Mutating a minibinder against a Bacillota rubrerythrin domain

The site posed a problem of mixed chemistry. On this helical face of a rubrerythrin diiron-binding domain-containing protein from Bacillota, leucines and methionines lie among glutamines, histidines, lysines and glutamates. A binder has to cover the nonpolar side chains while leaving their polar neighbours either in water or with new partners.

Target sequence: MQEIFLLEDLLDVLIDIEIMGQGHYKDLANQAEEETLTELFKALAKQEEAHEKLYKSLKEQYVNYTTSDVDEEYMAYLDALIKDNIDFMTQKKEVMSLEEAFDLAFRLEKDTILFLREAQRHLPKAEHDKIDGLVAQEQSHIVMLRQYRSQMI

Starting minibinder, 92 residues: NFEEFIEKLDELLEIFKEDDLTEEELVKLMKALVDLFDEFLDDDDGGDDDFDFFDDGDDEDIAEDDFIFNQKATELPRYFFQRILELRKERQ

Backbone model:
């Protein structure tokens, strides 16, 4: 039976989501008909790039890090979440409407928050304020995307 | 360096808070933000190859810098979007 490093696996998922998010916000910038939205989406793509670098740094800092005991039911839950993310990432979207593109952005942001909270459970308390800050940034993205969709689309 | 980046970011944030900005000025400011992030994210200089600067035994400075960077990045897109919404309401 192989030992599972939950934190490393969760950080890998976060990195994958950020890479997809970077590309998606760049695509939204290219589709935008207004220059203000183009620059907004470019800035969001840069924030996702900064997040990717941060997750990679955390992964290197906490190599082989293990936390307290984890029961089998929680392990099965995390395994299902990780596998669902892998399936989602391998289902390449081809062409999507603007509404579908916002739905994808909502999903990526929500998934990021979900995995950030799970990763936080396995990080030392000293890192928790950093994770709270990252969650606040993703929450800000969700609010902004919703407001844009409801008021400008 | 990081301190210069934060100073420039703070300057951009103060300009975004002005209520007279046109859409054209907001676009220029957001372009400046994107350029500033590009400079910071590319500021690894590559010539050092010391990718383990986290290993010098004082990681708190690096972690604090990442935290400050992310916090300010949260504020700017929110202010930018609020200004766009306000400008659109004024046209109605």
């Amino acid at each position: 039976m192989q030992e599972i490093f939950l934190l490393e696996d969760l950080l890998d998922v976060l990195i994958d989501i950020e890479i997809m998010g970077q590309g998606h916000y760049k695509d939204l910038a290219n589709q935008a008909e207004e220059e203000t939205l183009t620059e907004l989406f470019k800035a969001l793509a840069k924030q996702e790039e900064a997040h990717e670098k941060l997750y990679k740094s955390l992964k290197e800092q906490y190599v082989n890090y293990t936390t307290s005991d984890v029961d089998e039911e929680y392990m099965a839950y995390l395994d299902a979440l990780i596998k669902d993310n892998i399936d989602f990432m391998t289902q390449k979207k081809e062409v999507m409407s603007l509404e579908e593109a916002f739905d994808l952005a909502f999903r990526l942001e929500k998934d990021t928050i979900l995995f950030l909270r799970e990763a936080q459970r396995h990080l030392p308390k000293a890192e928790h304020d950093k994770i709270d800050g990252l969650v606040a940034q993703e929450q800000s993205h969700i609010v902004m995307l919703r407001q844009y969709r409801s008021q400008m689309i | 360096n990081f301190e210069e980046f934060i100073e420039k970011l703070d300057e951009l944030l103060e300009i975004f808070k002005e209520d007279d900005l046109t859409e054209e000025e907001l676009v220029k400011l957001m372009k400046a933000l994107v350029d500033l992030f590009d400079e910071f994210l590319d500021d690894d200089d590559g010539g050092d190859d010391d990718f383990d600067f986290f290993d010098d035994g004082d990681d708190e400075d690096i972690a604090e810098d990442d935290f400050i960077f992310n916090q300010k990045a949260t504020e700017l897109p929110r202010y930018f979007f609020q200004r766009i919404l306000e400008l659109r309401k004024e046209r109605q």

Every structure here was computed, and every statement about binding was inferred from those models, with nothing measured.

In the starting model, binder helix 2 ran along the target from E35 to K53, forming salt bridges from binder K31 to target E35 and from binder D38 to target K46. Helix 3 laid P77 and F81 over the target's L40, L44, M144 and Y148. A script chose the mutations, and each step was made on the running best.

Step 1 was K31Y, which, judged against the running best, conferred greatly diminished predicted binding. Binder K31, on helix 2, had rested against target E35 and E39 and paired its charge with E35. With tyrosine there, the binder could not be placed reliably. A neutral ring was probably a poor substitute for a flexible cation beside these glutamates. The starting design remained the running best.

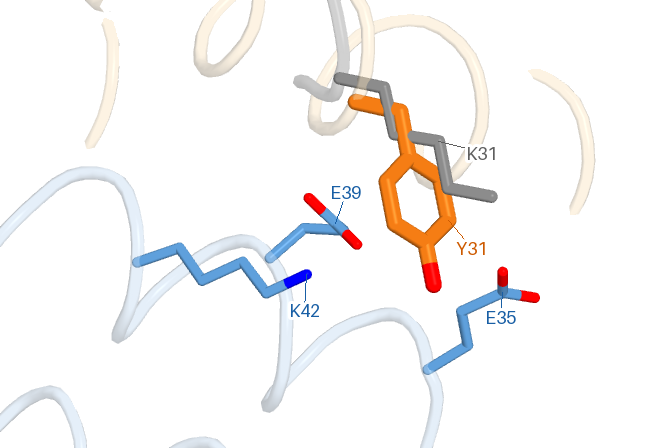
K31Y laid onto the earlier design's pose, with the old side chain in gray, the new one in orange and target E35, E39 and K42 in blue. Throughout, dashed lines are the polar contacts of just the one model drawn; only those that persist from model to model count as bonds in the text.

In step 2, the E23N change was predicted to hurt binding badly. Binder E23, on helix 2, had touched target T36 while lying close to the like charge of target E34. Removing that repulsion might have seemed useful, yet the asparagine variant had no dependable binding position. The contacts did not explain the loss, and E23 stayed.

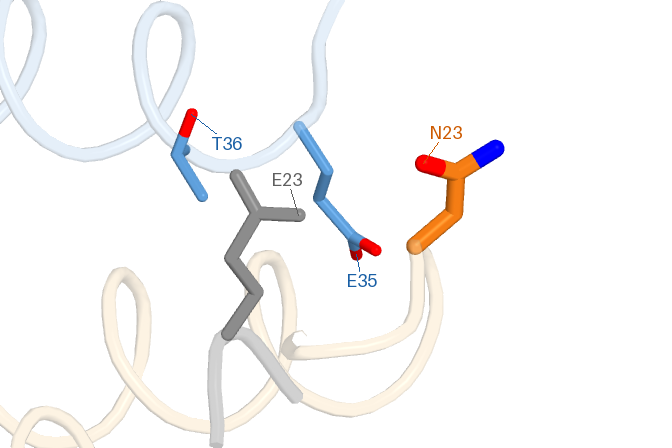
E23N laid onto the earlier design's pose, beside target E35 and T36.

For modelled binding, N70H in step 3 was inconsequential. Binder N70, on helix 3, had only grazed target Q137. Histidine leaned against target L54 instead, while binder I84 lost touch with target T36. The gain and loss may have offset each other, and the mutation was not kept.

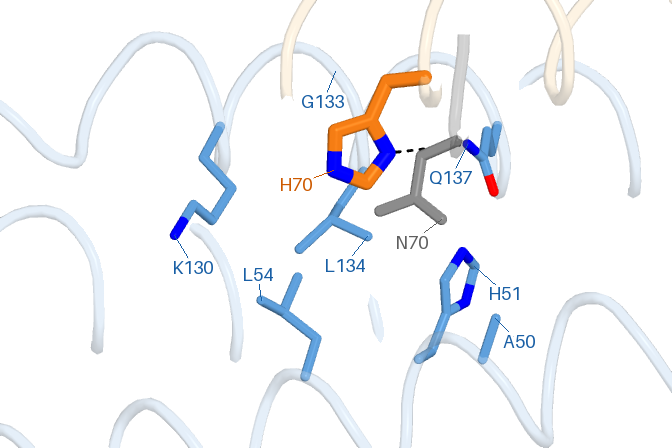
N70H among target residues including H51, L54, L134 and Q137.

In step 4, F81T conferred much weaker predicted binding than the running best. Binder F81 had nestled among target L40, M144, Q147 and Y148, and with threonine the complex became uncertain. A short, partly polar side chain presumably could not span this largely hydrophobic patch as a ring did. F81 was retained.

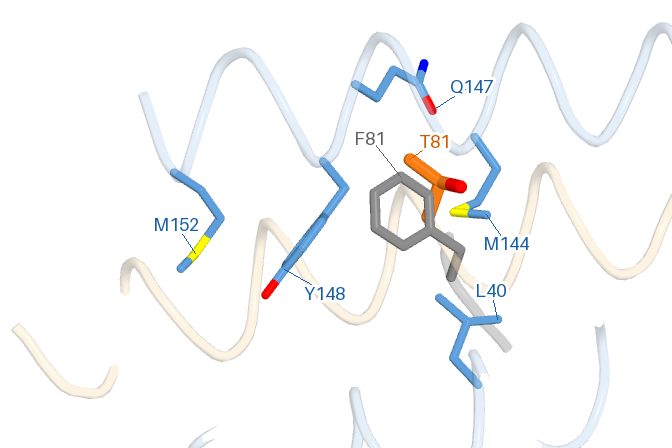
F81T with target L40, M144, Q147, Y148 and M152.

The F80S change in step 5 severely hurt computed binding. Binder F80, on helix 3, had lain against target T36, a modest-looking contact, but the serine variant found no convincing placement. The ring may have shielded the interface from water or supported the binder's own fold. The mutation was dropped.

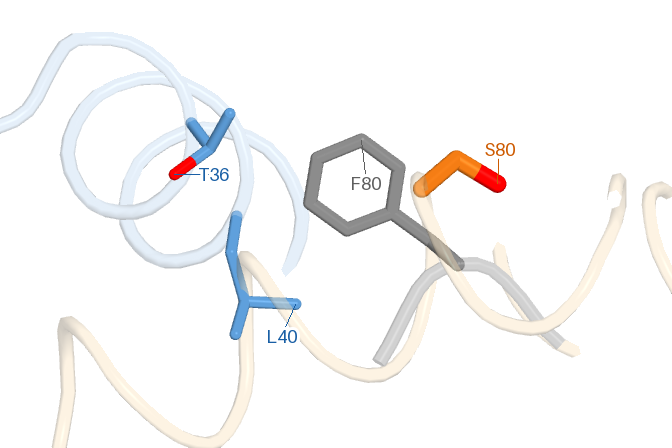
F80S laid onto the earlier design's pose, near target T36 and L40.

For predicted binding, M30W in step 6 was harmful. Binder M30, on helix 2, had lain alongside target E39. The tryptophan model was too uncertain to give new contacts, though a rigid indole may have been too bulky for a space that suited flexible methionine. M30 stayed.

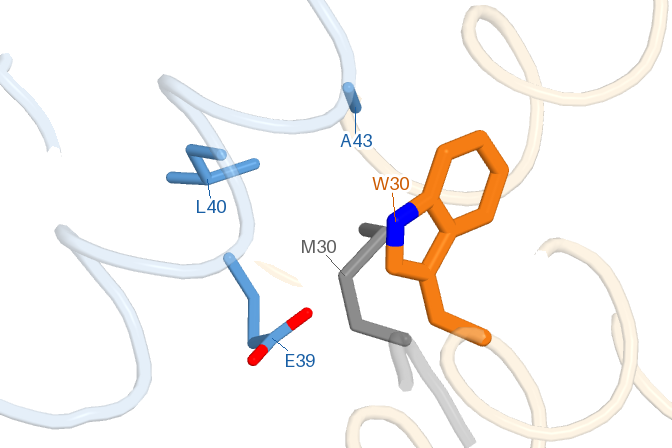
M30W with target E39, L40 and A43.

Step 7, E23Q, conferred diminished predicted binding relative to the running best. Glutamine preserved the length of the glutamate that had touched target T36, but the binder's placement was again unreliable. The loss was smaller than with asparagine, which suggested that reach mattered. Since both amides fared worse, the charge may also have contributed, perhaps within the binder itself. E23 was kept.

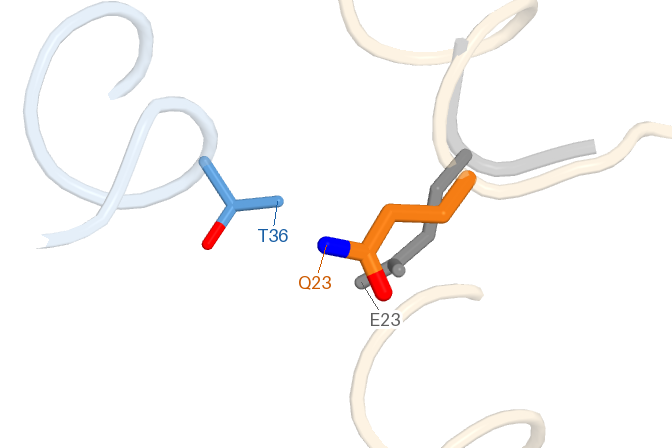
E23Q beside target T36.

In step 8, the F80H change was predicted to hurt binding greatly. Histidine offered a ring in place of the one that had met target T36, yet no trustworthy complex emerged. A smaller, more polar ring was apparently not enough, and it was discarded.

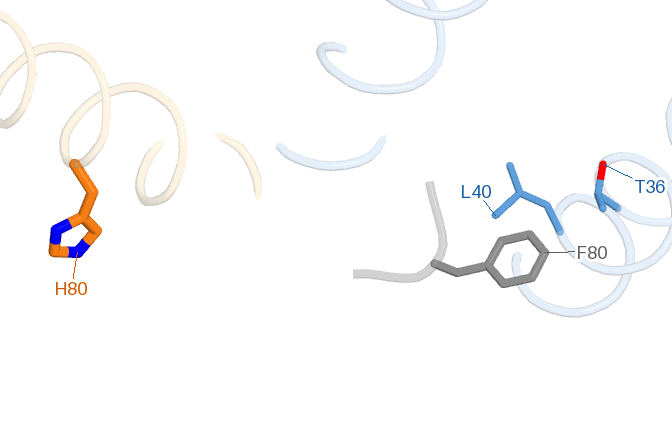
F80H laid onto the earlier design's pose, with target T36 and L40.

For computed binding, R88M in step 9 was very harmful. Binder R88, near the end of helix 3, had formed a salt bridge with E34 in a target loop. Methionine kept a long side chain without the charge, and the binder's position became uncertain. As with binder K31, the likely cost was the loss of a cation facing the acidic end of the site. R88 stayed.

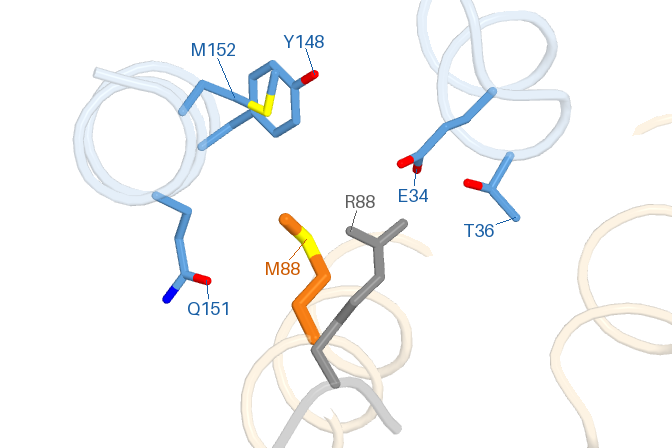
R88M with target E34, T36, Y148, Q151 and M152.

In step 10, L41W conferred essentially no change in predicted binding against the running best. Binder L41, on helix 2, had contacted target E49, A50 and K53. Tryptophan held on to A50 and K53, but the binder shifted and its D38 no longer nestled against target K46. The extra bulk seemed to be accommodated without benefit, so leucine remained.

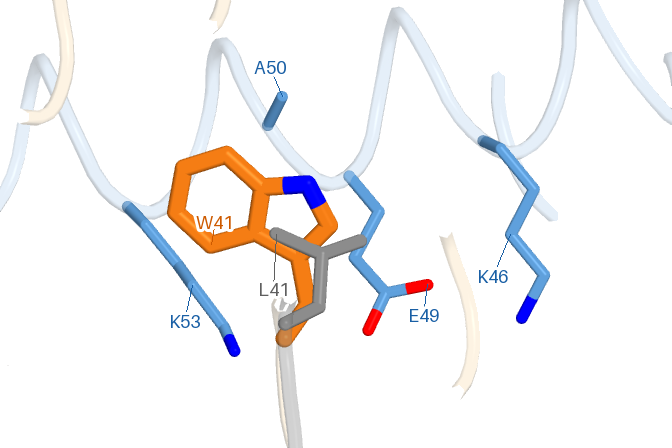
L41W with target K46, E49, A50 and K53.

The F80Q change in step 11 sharply hurt modelled binding. Once more, replacing the phenyl ring beside target T36 left the binder without a credible position. Serine, histidine and glutamine had all fared far worse, which pointed to a need for nonpolar bulk here. The running best was still the starting design.

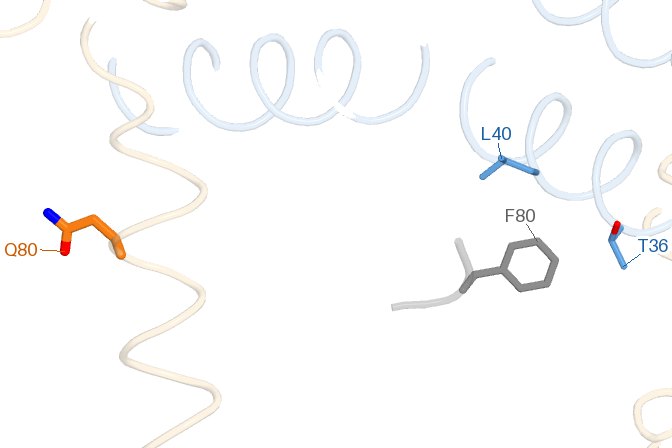
F80Q laid onto the earlier design's pose, next to target T36 and L40.

For predicted binding, N70T in step 12 was strongly beneficial. Where asparagine had only brushed target Q137, threonine hydrogen-bonded to it, sat against target H51 and made a backbone hydrogen bond with target Q47. The binder shifted, bringing its F37 against target Q47, its F67 against target G133 and its E64 into a salt bridge with target K130. Binder A73 gave up its backbone hydrogen bond with target Q47, and binder I84 left target T36.

Threonine carries a hydroxyl and a methyl close to the backbone, and this compact shape may have let helix 3 settle in a way that asparagine and histidine did not. The gain probably reflected the whole rearrangement as well as the local bonds. The N70T design became the running best.

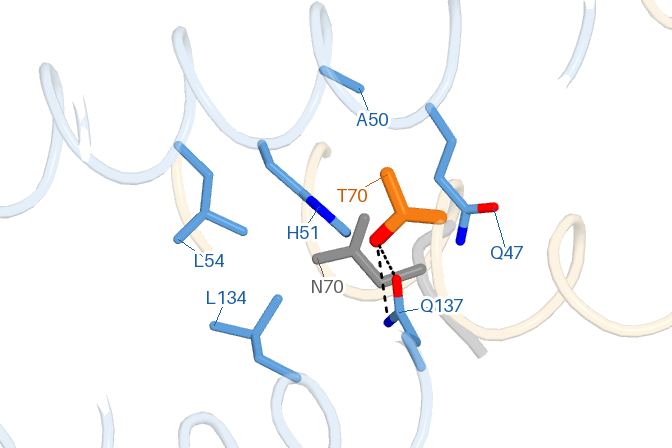
N70T with target Q47, A50, H51, L54, L134 and Q137.

Judged against that running best, P77M in step 13 conferred improved predicted binding. In the shifted complex, binder P77 had reached only target M144. Methionine kept that contact and extended to target L40, A43, L44 and Q47. Binder I84 also returned to target T36, binder L41 met target K46, and binder T70 settled against target Q47. The flexible side chain probably filled hydrophobic space that proline had left open, and removing a proline may have steadied helix 3 too. P77M was carried forward with N70T.

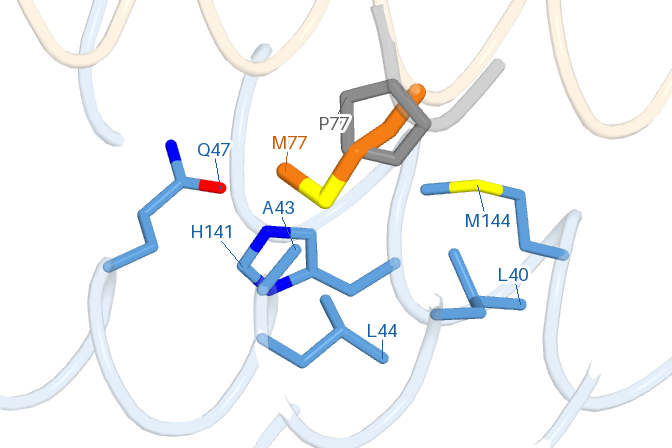
P77M with target L40, A43, L44, Q47, H141 and M144.

In step 14, the F81Y change was neutral for computed binding. Tyrosine preserved the phenylalanine's contacts with target M144, Q147 and Y148 and exchanged target L40 for V143, while binder R88 lost contact with target M152. Set beside F81T, this suggested that the large ring mattered and that a hydroxyl added little. F81 stayed.

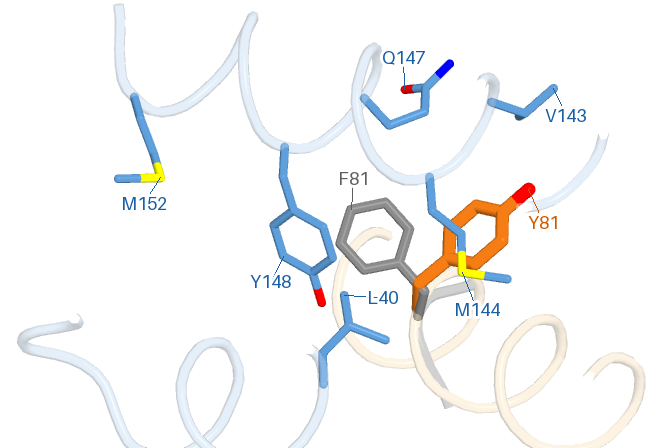
F81Y with target L40, V143, M144, Q147, Y148 and M152.

For modelled binding, F67Y in step 15 was inconsequential. Either ring at this helix 3 position lay across target K130, G133 and L134, and in the variant binder Q71 also reached target Q137. The shared aromatic surface seemed to do the work, and the mutation was not adopted.

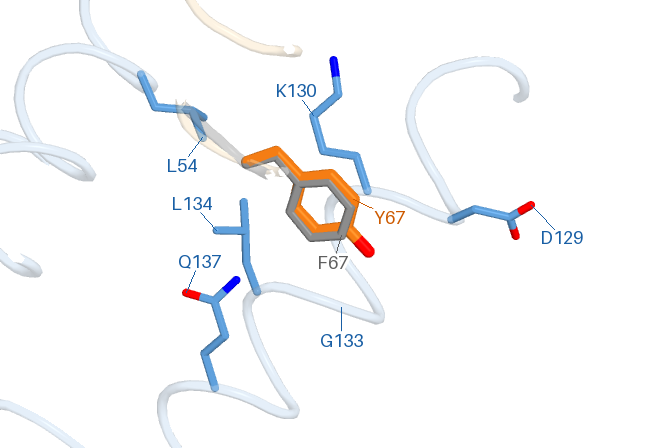
F67Y among target residues including K130, G133 and L134.

Step 16, D66N, conferred no appreciable change in predicted binding over the running best. Binder D66, on helix 3, had touched target L54, and asparagine touched both target A50 and L54. Elsewhere, binder D59 came near the like charge of target E60, which may have cancelled any gain. D66 was kept, although its charge appeared dispensable.

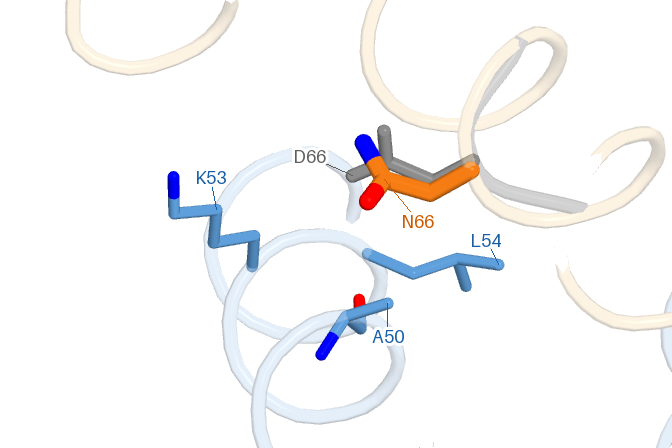
D66N with target A50, K53 and L54.

The D44Q change in step 17 was predicted to be neutral for binding. Aspartate and glutamine alike only skimmed target K53 from helix 2, and binder R88 slipped off target M152 at no evident cost. The position seemed too peripheral to matter much, and the running best was unchanged.

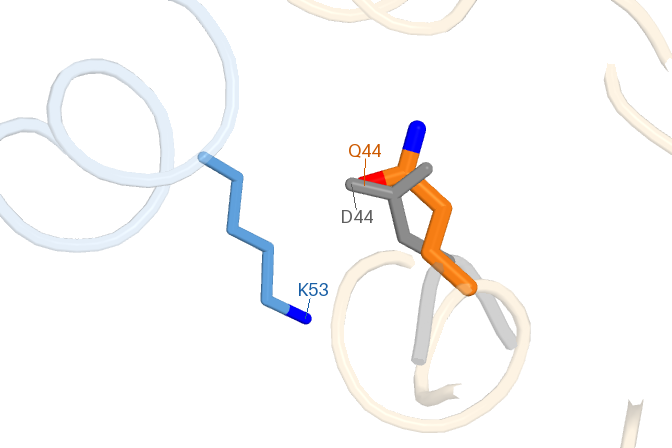
D44Q near target K53.

For computed binding, D45N in step 18 was inconsequential. Binder D45, on helix 2, had made a salt bridge with target K53, and asparagine replaced it with a hydrogen bond. A neutral polar partner apparently served this lysine about as well as a charged one. The mutation was not carried forward.

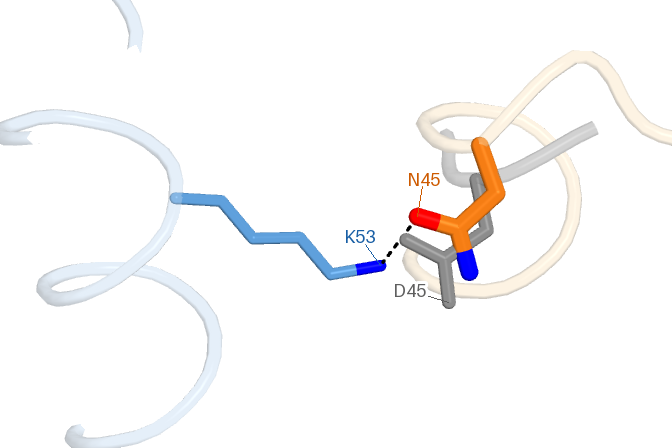
D45N beside target K53.

The best design overall was the start with N70T and P77M. Its predicted binding was far better than the starting design's, and its interface was modelled with confidence.

Final sequence: NFEEFIEKLDELLEIFKEDDLTEEELVKLMKALVDLFDEFLDDDDGGDDDFDFFDDGDDEDIAEDDFIFTQKATELMRYFFQRILELRKERQ

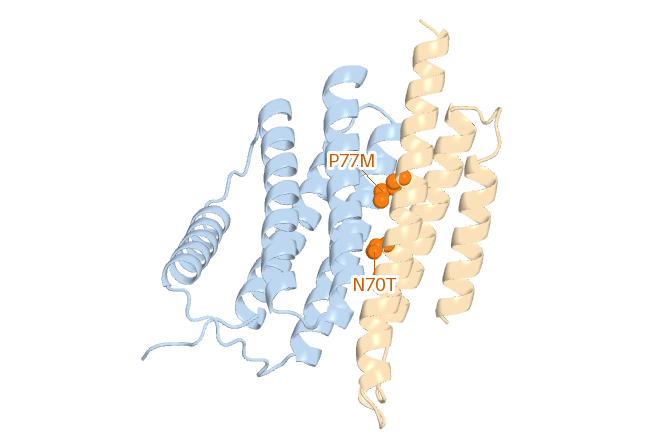
The whole final complex, with the target in pale blue, the binder in pale orange and the side chains changed by N70T and P77M as orange spheres.

Taken together, the predictions favored a binder whose helix 3 matched polar and nonpolar parts of the site in turn. At binder position 70 they favored compact, hydrogen-bonding threonine among target Q47, H51 and Q137. At 77 they favored long, flexible, nonpolar methionine over proline, reaching target L40, A43, L44 and M144. Position 80 did best with phenylalanine, over target T36 and L40, and position 81 with phenylalanine or tyrosine against target M144, Q147 and Y148. Around this core, the models favored keeping the positive charges of binder K31 and R88 opposite target E35 and E34, along with binder E23 and M30.

The mutations to avoid, by these predictions, were polar replacements at binder position 80, a small side chain at 81, loss of the cation at 31 or 88, an amide at 23 and tryptophan at 30. Binder positions 41, 44, 45, 66 and 67 each tolerated the one substitution tried, with no expected gain in binding.